A minibinder against an AbrB-family protein

The starting design was a helical minibinder of 69 residues, set against a looped-hinge helix DNA-binding domain-containing protein of the AbrB family, from Bacillaceae.

Target: MEQYKCKELNKSGIVILPKKWRDRFALKPGNLVDLEYDNSAIVIKKHMHETKNNSRVINEEGSVLLPMELRNLMGLTPQDEFCLYIDEDNERFIVKAN

Starting design: NNFLLSKEEIEKYIKEFDKAEKAGDKEKVKKIAQSFIIEAAGYSVEDAENMSYKDAAFHFKGYVRHFRQ

In silico complex, binder last:
Amino acid sequence: MEQYKCKELNKSGIVILPKKWRDRFALKPGNLVDLEYDNSAIVIKKHMHETKNNSRVINEEGSVLLPMELRNLMGLTPQDEFCLYIDEDNERFIVKAN
Amino acid sequence: NNFLLSKEEIEKYIKEFDKAEKAGDKEKVKKIAQSFIIEAAGYSVEDAENMSYKDAAFHFKGYVRHFRQ
């Protein structure tokens, strides 16, 4: 699992998914991803057909809105720092508060 | 997601969205899309209301594509 980048969360609550890794995971703008809170991190992965509370559409710019529920669980608010990790073996993104 | 609403309710949203889009009524398109993502997909009101017309419509269409699987 590789750390990609750390940045401050903006007011919109979005996380940019790097195109290189989105392409490898076959994730395109308009597709759904599943987000879940696990072990103090938000896990983002390709949507499976079973519906979940925290599925989100990848926007036109390749970003995903972190659900308010998950931001609250993590204690992540605008201007707080987070780090994005790439879990290539499991084809998922991991978001941790820094 | 779309399991928060019945299939019938989702189809109603699709019909109303298509009508508003054909009419060029951007404000109505935005309101329909925002209402759908809140009601069907569980977006918070704050997150949905912060979306532009373009973003809201894009999200709506993504869910419609999935629903029609």
């Amino acid at each position: 699992m590789e750390q990609y980048k750390c940045k401050e969360l903006n007011k919109s609550g979005i996380v940019i998914l790097p195109k290189k890794w989105r392409d490898r995971f076959a994730l395109k703008p308009g597709n759904l991803v599943d987000l879940e809170y696990d072990n103090s991190a938000i896990v983002i992965k390709k949507h499976m057909h079973e519906t979940k509370n925290n599925s989100r559409v990848i926007n036109e710019e390749g970003s995903v809105l972190l659900p308010m529920e998950l931001r609250n669980l993590m204690g992540l608010t605008p201007q707080d720092e987070f780090c994005l990790y790439i879990d290539e073996d499991n084809e998922r993104f991991i978001v941790k508060a820094n | 997601n779309n399991f928060l609403l019945s299939k019938e309710e989702i189809e109603k949203y699709i019909k109303e969205f298509d009508k508003a889009e054909k009419a060029g009524d951007k404000e109505k398109v935005k309101k329909i899309a925002q209402s759908f993502i809140i009601e069907a997909a569980g977006y918070s009101v704050e997150d949905a209301e912060n979306m532009s017309y373009k973003d809201a419509a894009f999200h709506f269409k993504g869910y419609v594509r999935h629903f029609r699987q």

All structures and changes in binding described here came from computation, not experiment.

The binder's fourth helix lay on the target's strands and adjoining loops. Its F58 rested on target P29, G30, V57, N59 and E60, its H59 on V57, and its Y63 and H66 on L32. Binder Y63 also touched V57 and hydrogen-bonded to the S55 backbone, while H66 hydrogen-bonded to target H47 and K54 paired with target E60.

Nearby, binder A41 made a backbone hydrogen bond to target R56. In the following loop, Y43 lay against target R56 and L65, and S44 against M68. From the third helix, D47 touched target L65 and formed a salt bridge with R71.

Each step made a replacement in the binder and was compared with the working design, the best one up to then.

Step 1. H59->T was superior by the score and entered the working design. Threonine kept histidine's contact with target V57, and its compact, branched side chain may have fitted that valine better. Elsewhere, binder N2 reached target T51 and binder K54 paired with target E61, while A41 lost its hydrogen bond to target R56.

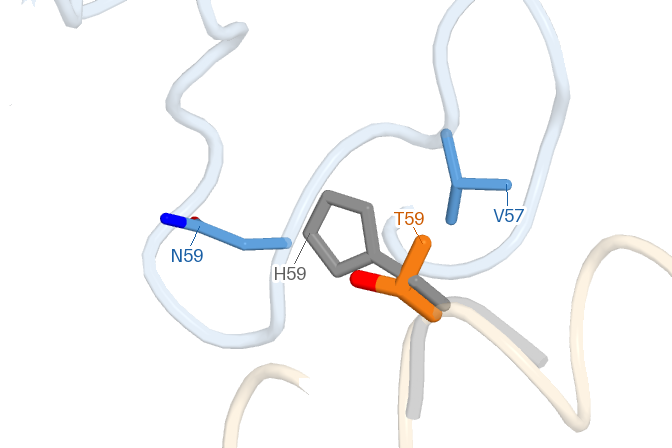
H59->T near target V57 and N59, with the old side chain gray, the new one orange and target residues blue. Each close-up shows one of several predicted models, with close polar atoms joined by dashes; only those that persist from model to model count as bonds in the text.

Step 2. E46->Q left the score about level and was not kept. Both side chains, in the third helix, leaned on target M68. Methionine offers no charge to pair with, so their shared shape probably mattered more than the acid group.

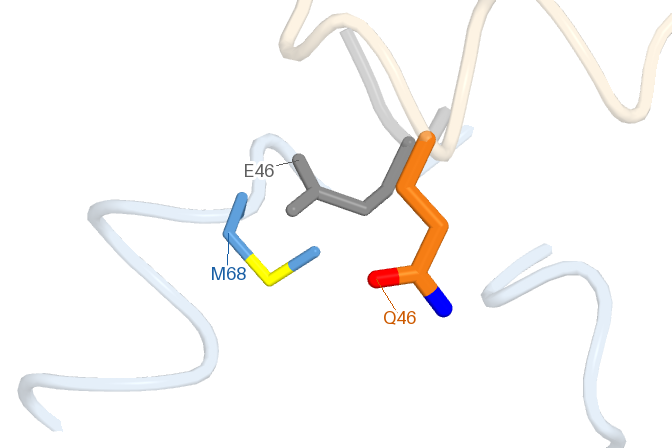
E46->Q beside target M68.

Step 3. With S44->L, the design was far inferior by the score. Serine had only grazed target M68, whereas leucine settled against it, and binder N2 left target T51. Although leucine suits methionine chemically, its bulk may have been too much for this loop position.

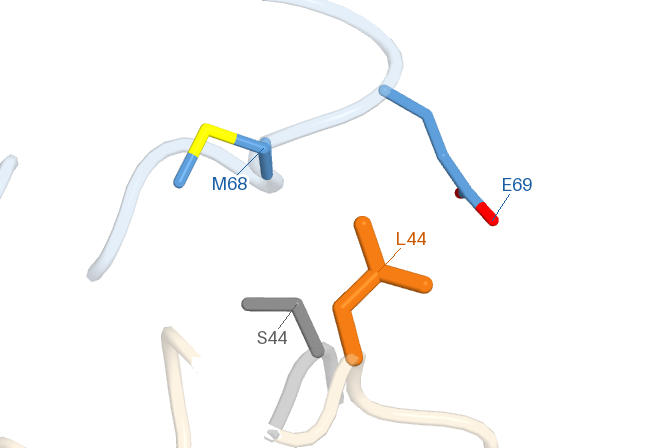
S44->L with target M68 and E69.

Step 4. D47->N scored as far inferior, and the complex could no longer be placed with confidence. Aspartate had touched target L65 and paired with R71. Asparagine is nearly the same shape but neutral, which suggested that the charge helped anchor the binder.

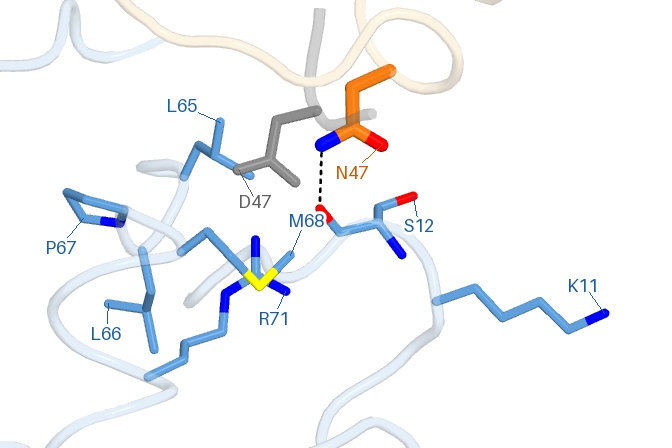
D47->N among target L65, M68 and R71.

Step 5. F58->E was far inferior by the score, and no reliable binding arrangement was predicted. The ring had covered target P29, G30, N59 and E60. Glutamate probably both removed a broad nonpolar surface and brought a negative charge too near target E60.

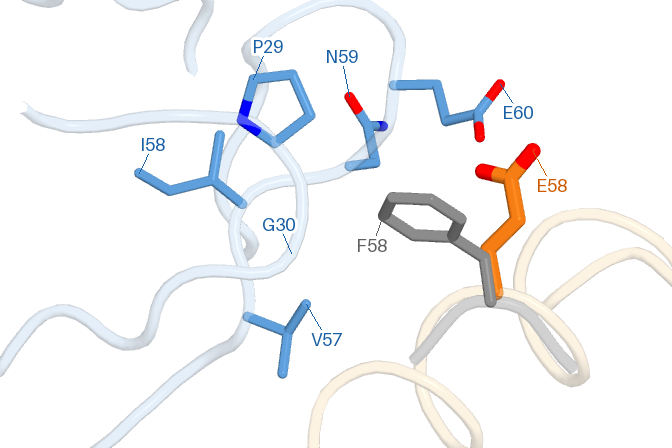
F58->E facing target P29, G30, N59 and E60.

Step 6. The score rated D47->Y far inferior. Tyrosine still lay on target L65 but could not make the salt bridge to R71, so nonpolar contact was apparently no substitute for charge. Binder K54 also lost target E61, and binder D55 came close to the like-charged target E60.

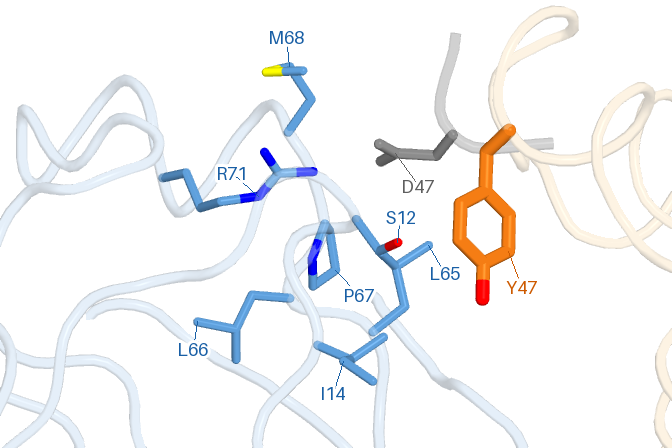
D47->Y near target L65, M68 and R71.

Step 7. T59->M proved inferior by the score. Methionine kept the contact with target V57 and extended to N59. As in the histidine version, binder A41 bonded to target R56 and binder N2 was off T51, hinting that larger side chains here seated the binder less favorably.

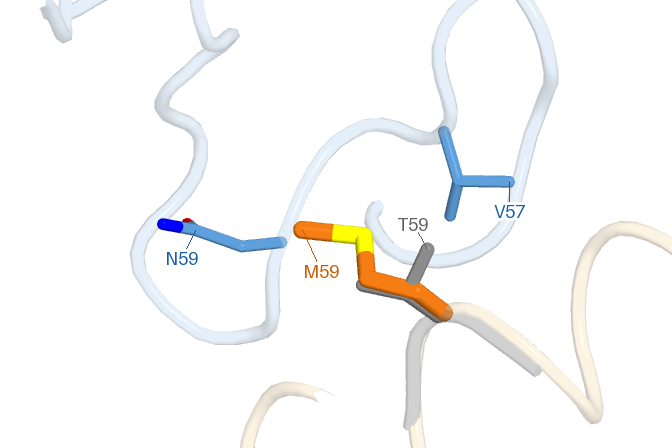
T59->M beside target V57 and N59.

Step 8. N50->Q made no real difference to the score and was set aside. In the third helix, asparagine had brushed target K11, and the longer glutamine brushed S12 as well. Such glancing polar contacts probably contributed little.

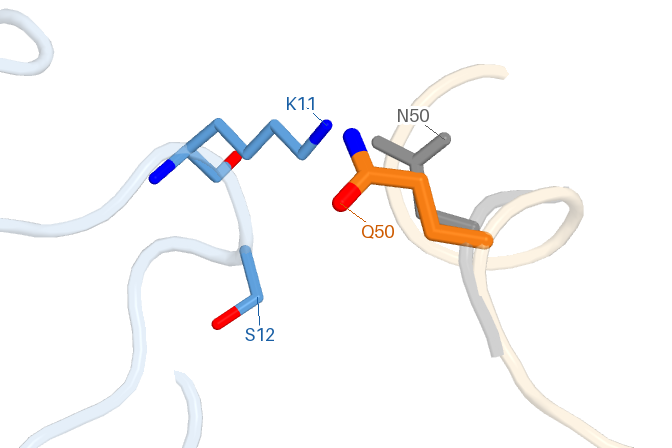
N50->Q near target K11 and S12.

Step 9. Y43->D gave a design inferior by the score. Tyrosine had rested on target R56, and aspartate stayed there and added a salt bridge. However, the binder's N2 lost target T51 and its K54 lost E61. An aromatic ring can lie flat along arginine, and the new charge pair may not have made up for that surface.

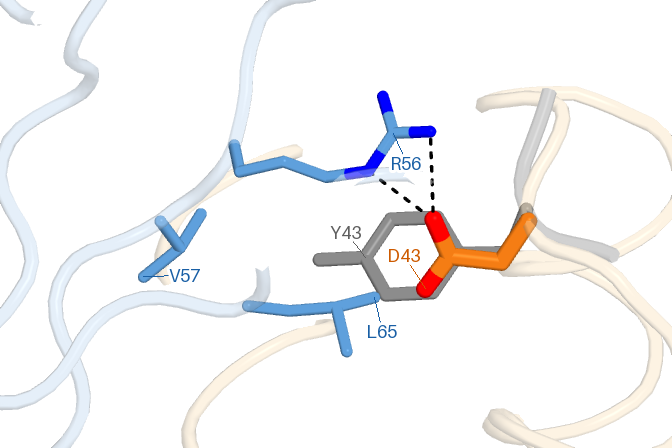
Y43->D with target R56, V57 and L65.

Step 10. S44->R came out inferior by the score. Like serine, arginine only skimmed target M68, and it approached E69 without forming a salt bridge. Binder D47 gained a hydrogen bond to the target M68 backbone, but N2 left target T51. As with leucine, size was a plausible problem.

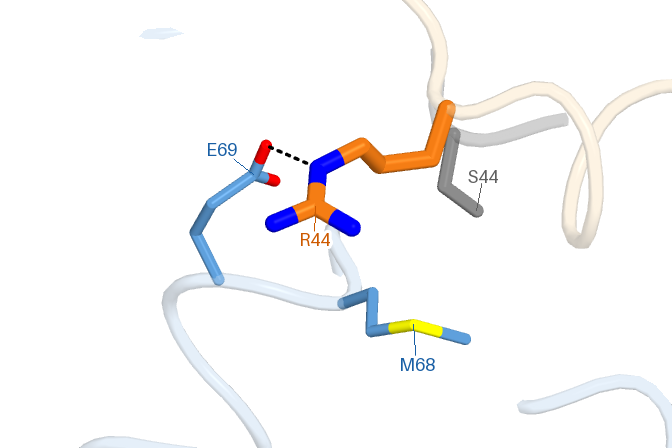
S44->R near target M68 and E69.

Step 11. By the score, S44->A was superior, and it was carried forward. Alanine turned serine's faint touch on target M68 into steady contact, although binder K54 lost its pairing with target E61. Taken with leucine and arginine, this suggested that the position needed a side chain both small and nonpolar.

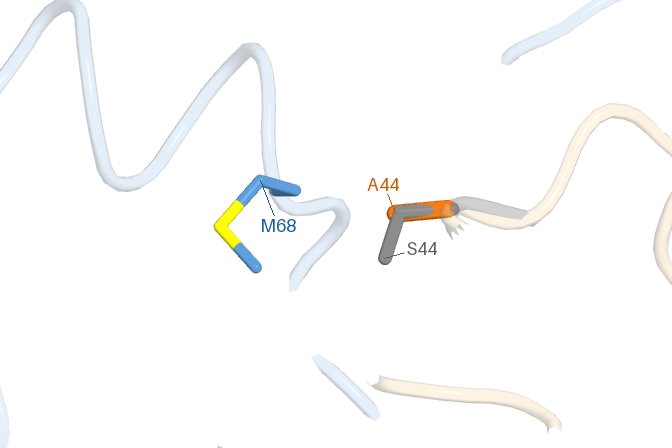
S44->A beside target M68.

Step 12. D47->E was inferior by the score. Glutamate kept the charge and the contact with target L65, but paired with R56 instead of R71 and hydrogen-bonded to the M68 backbone. Binder A44 also came off target M68. No replacement tried at 47 had preserved the R71 bridge, which seemed to need aspartate's length as well as its charge.

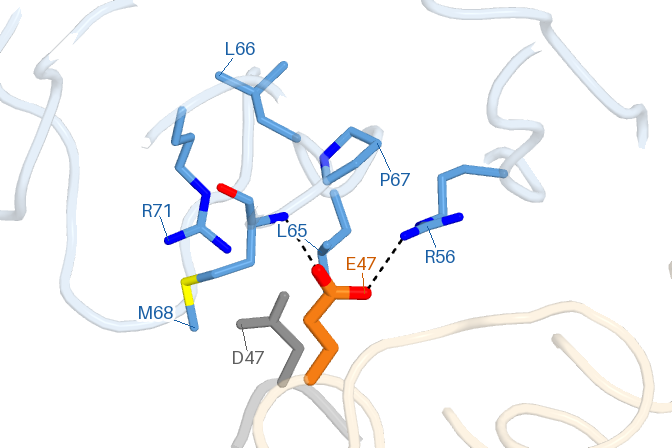
D47->E with target R56, L65, M68 and R71.

Step 13. The score was essentially unchanged by L4->M, which was not adopted. In the binder's N-terminal loop, leucine had only just reached target N53, and methionine found no lasting partner. There was apparently little to lose.

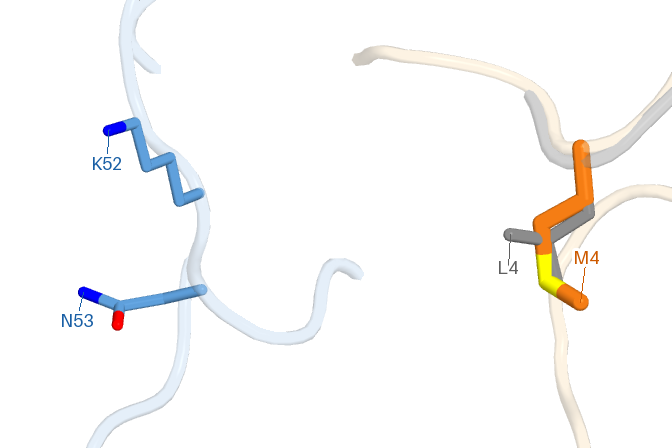
L4->M near target K52 and N53.

Step 14. G42->Q ranked as inferior by the score. Both residues made only slight contact with target R56, and binder A41 regained its backbone hydrogen bond to that arginine. These contacts did not explain the decline, but the loop may have relied on backbone angles that glycine adopts most easily.

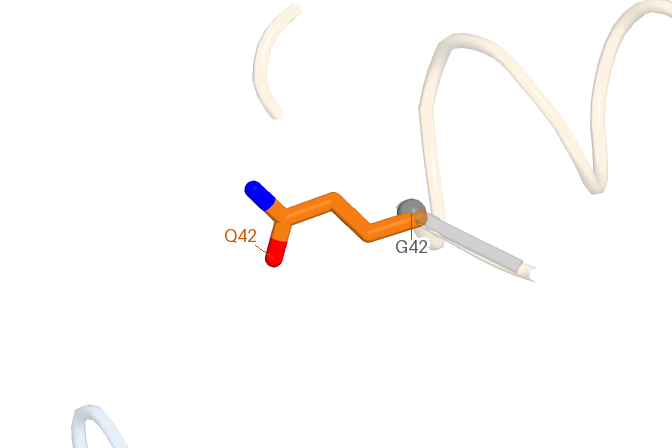
G42->Q in close-up, with no target residue near enough to draw.

Step 15. L4->R scored about even with the working design, which stayed as it was. Leucine's light touch on target N53 disappeared, and arginine made no stable contact. This position seemed indifferent to both methionine and a positive charge.

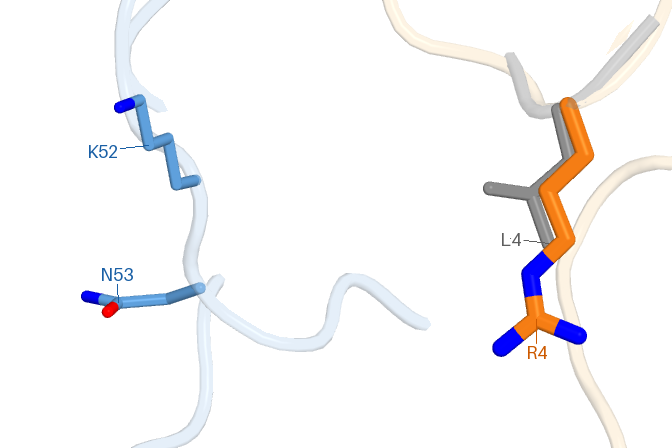
L4->R with target K52 and N53.

Step 16. I37->L was superior by the score and joined the working design. Neither residue, in the second helix, held a steady contact with the target, so the interface offered no explanation. Leucine generally favors helices more than isoleucine does, and it may have steadied the binder's own fold.

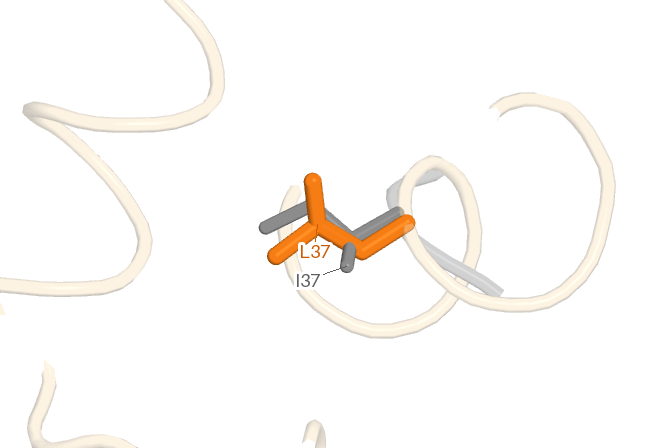
I37->L in close-up, with no target residue within drawing range.

Step 17. For G42->E, the score indicated an inferior design. Glycine had lightly touched target N53 and R56, while glutamate only grazed R56 and formed no salt bridge. Since neutral glutamine had also fared worse, losing glycine was a likelier cause than gaining charge.

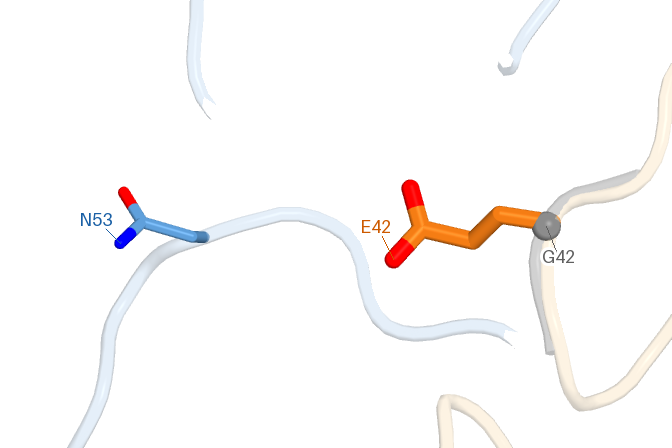
G42->E near target N53.

Step 18. Y63->W was neither superior nor inferior by the score, and tyrosine was retained. Tryptophan still covered target L32 and V57, and it lay against S55 instead of hydrogen-bonding to its backbone. Binder D47 gained a hydrogen bond to the target M68 backbone. Either ring appeared to suit this nonpolar patch.

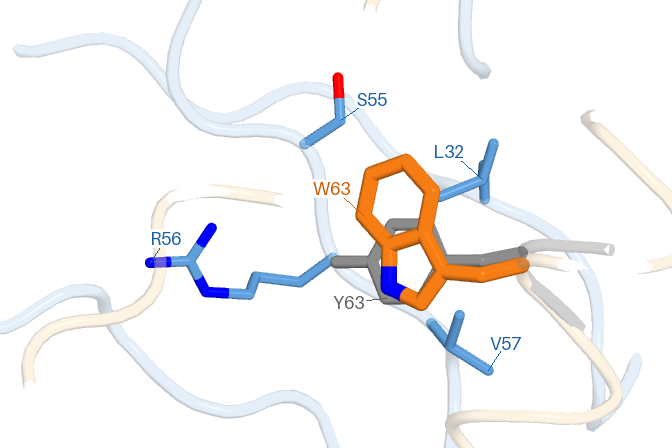
Y63->W among target L32, S55, R56 and V57.

Step 19. R65->K left the score much the same and was not taken up. Arginine, in the fourth helix, had skimmed target G30, while lysine kept the charge but had no persistent contact. That marginal touch probably counted for little.

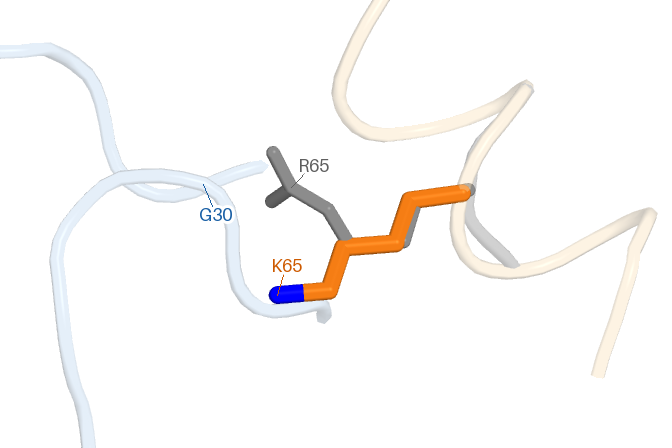
R65->K near target G30.

The best design overall carried I37->L/S44->A/H59->T. It was far superior to the start by the score, and its interface was predicted with confidence.

Final design: NNFLLSKEEIEKYIKEFDKAEKAGDKEKVKKIAQSFLIEAAGYAVEDAENMSYKDAAFTFKGYVRHFRQ

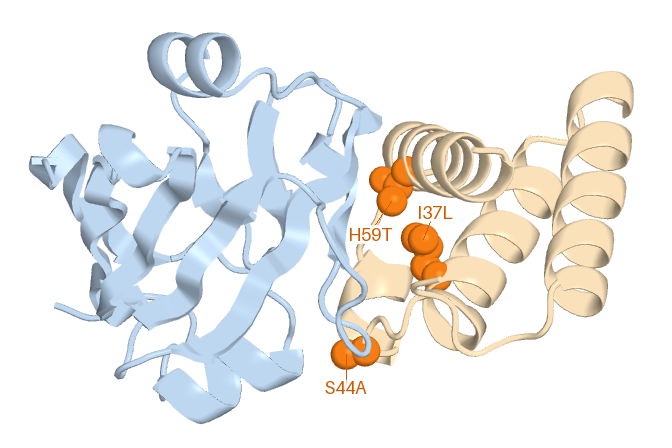
The final complex, with the target pale blue, the binder pale orange and side chains that differ from the start as orange spheres.

The predictions favored a binder anchored by D47, paired with target R71, and by F58, spread over target P29, G30, N59 and E60. They also favored Y43 along target R56 and L65, and an aromatic side chain at 63, tyrosine or tryptophan, over target L32 and V57. Binder K54 and H66 kept their contacts with target E60 and L32, respectively, but were never varied.

Between the anchors, small side chains were preferred: alanine at binder position 44 against target M68, threonine at 59 against target V57, and glycine at 42 in the loop. Leucine at 37 was favored without steady target contact, while positions 4, 46, 50 and 65 tolerated the replacements tried. The changes to avoid, by these predictions, were bulk at 42, 44 or 59, an acid in place of the ring at 43 or 58, and any loss of aspartate's charge or short reach at 47.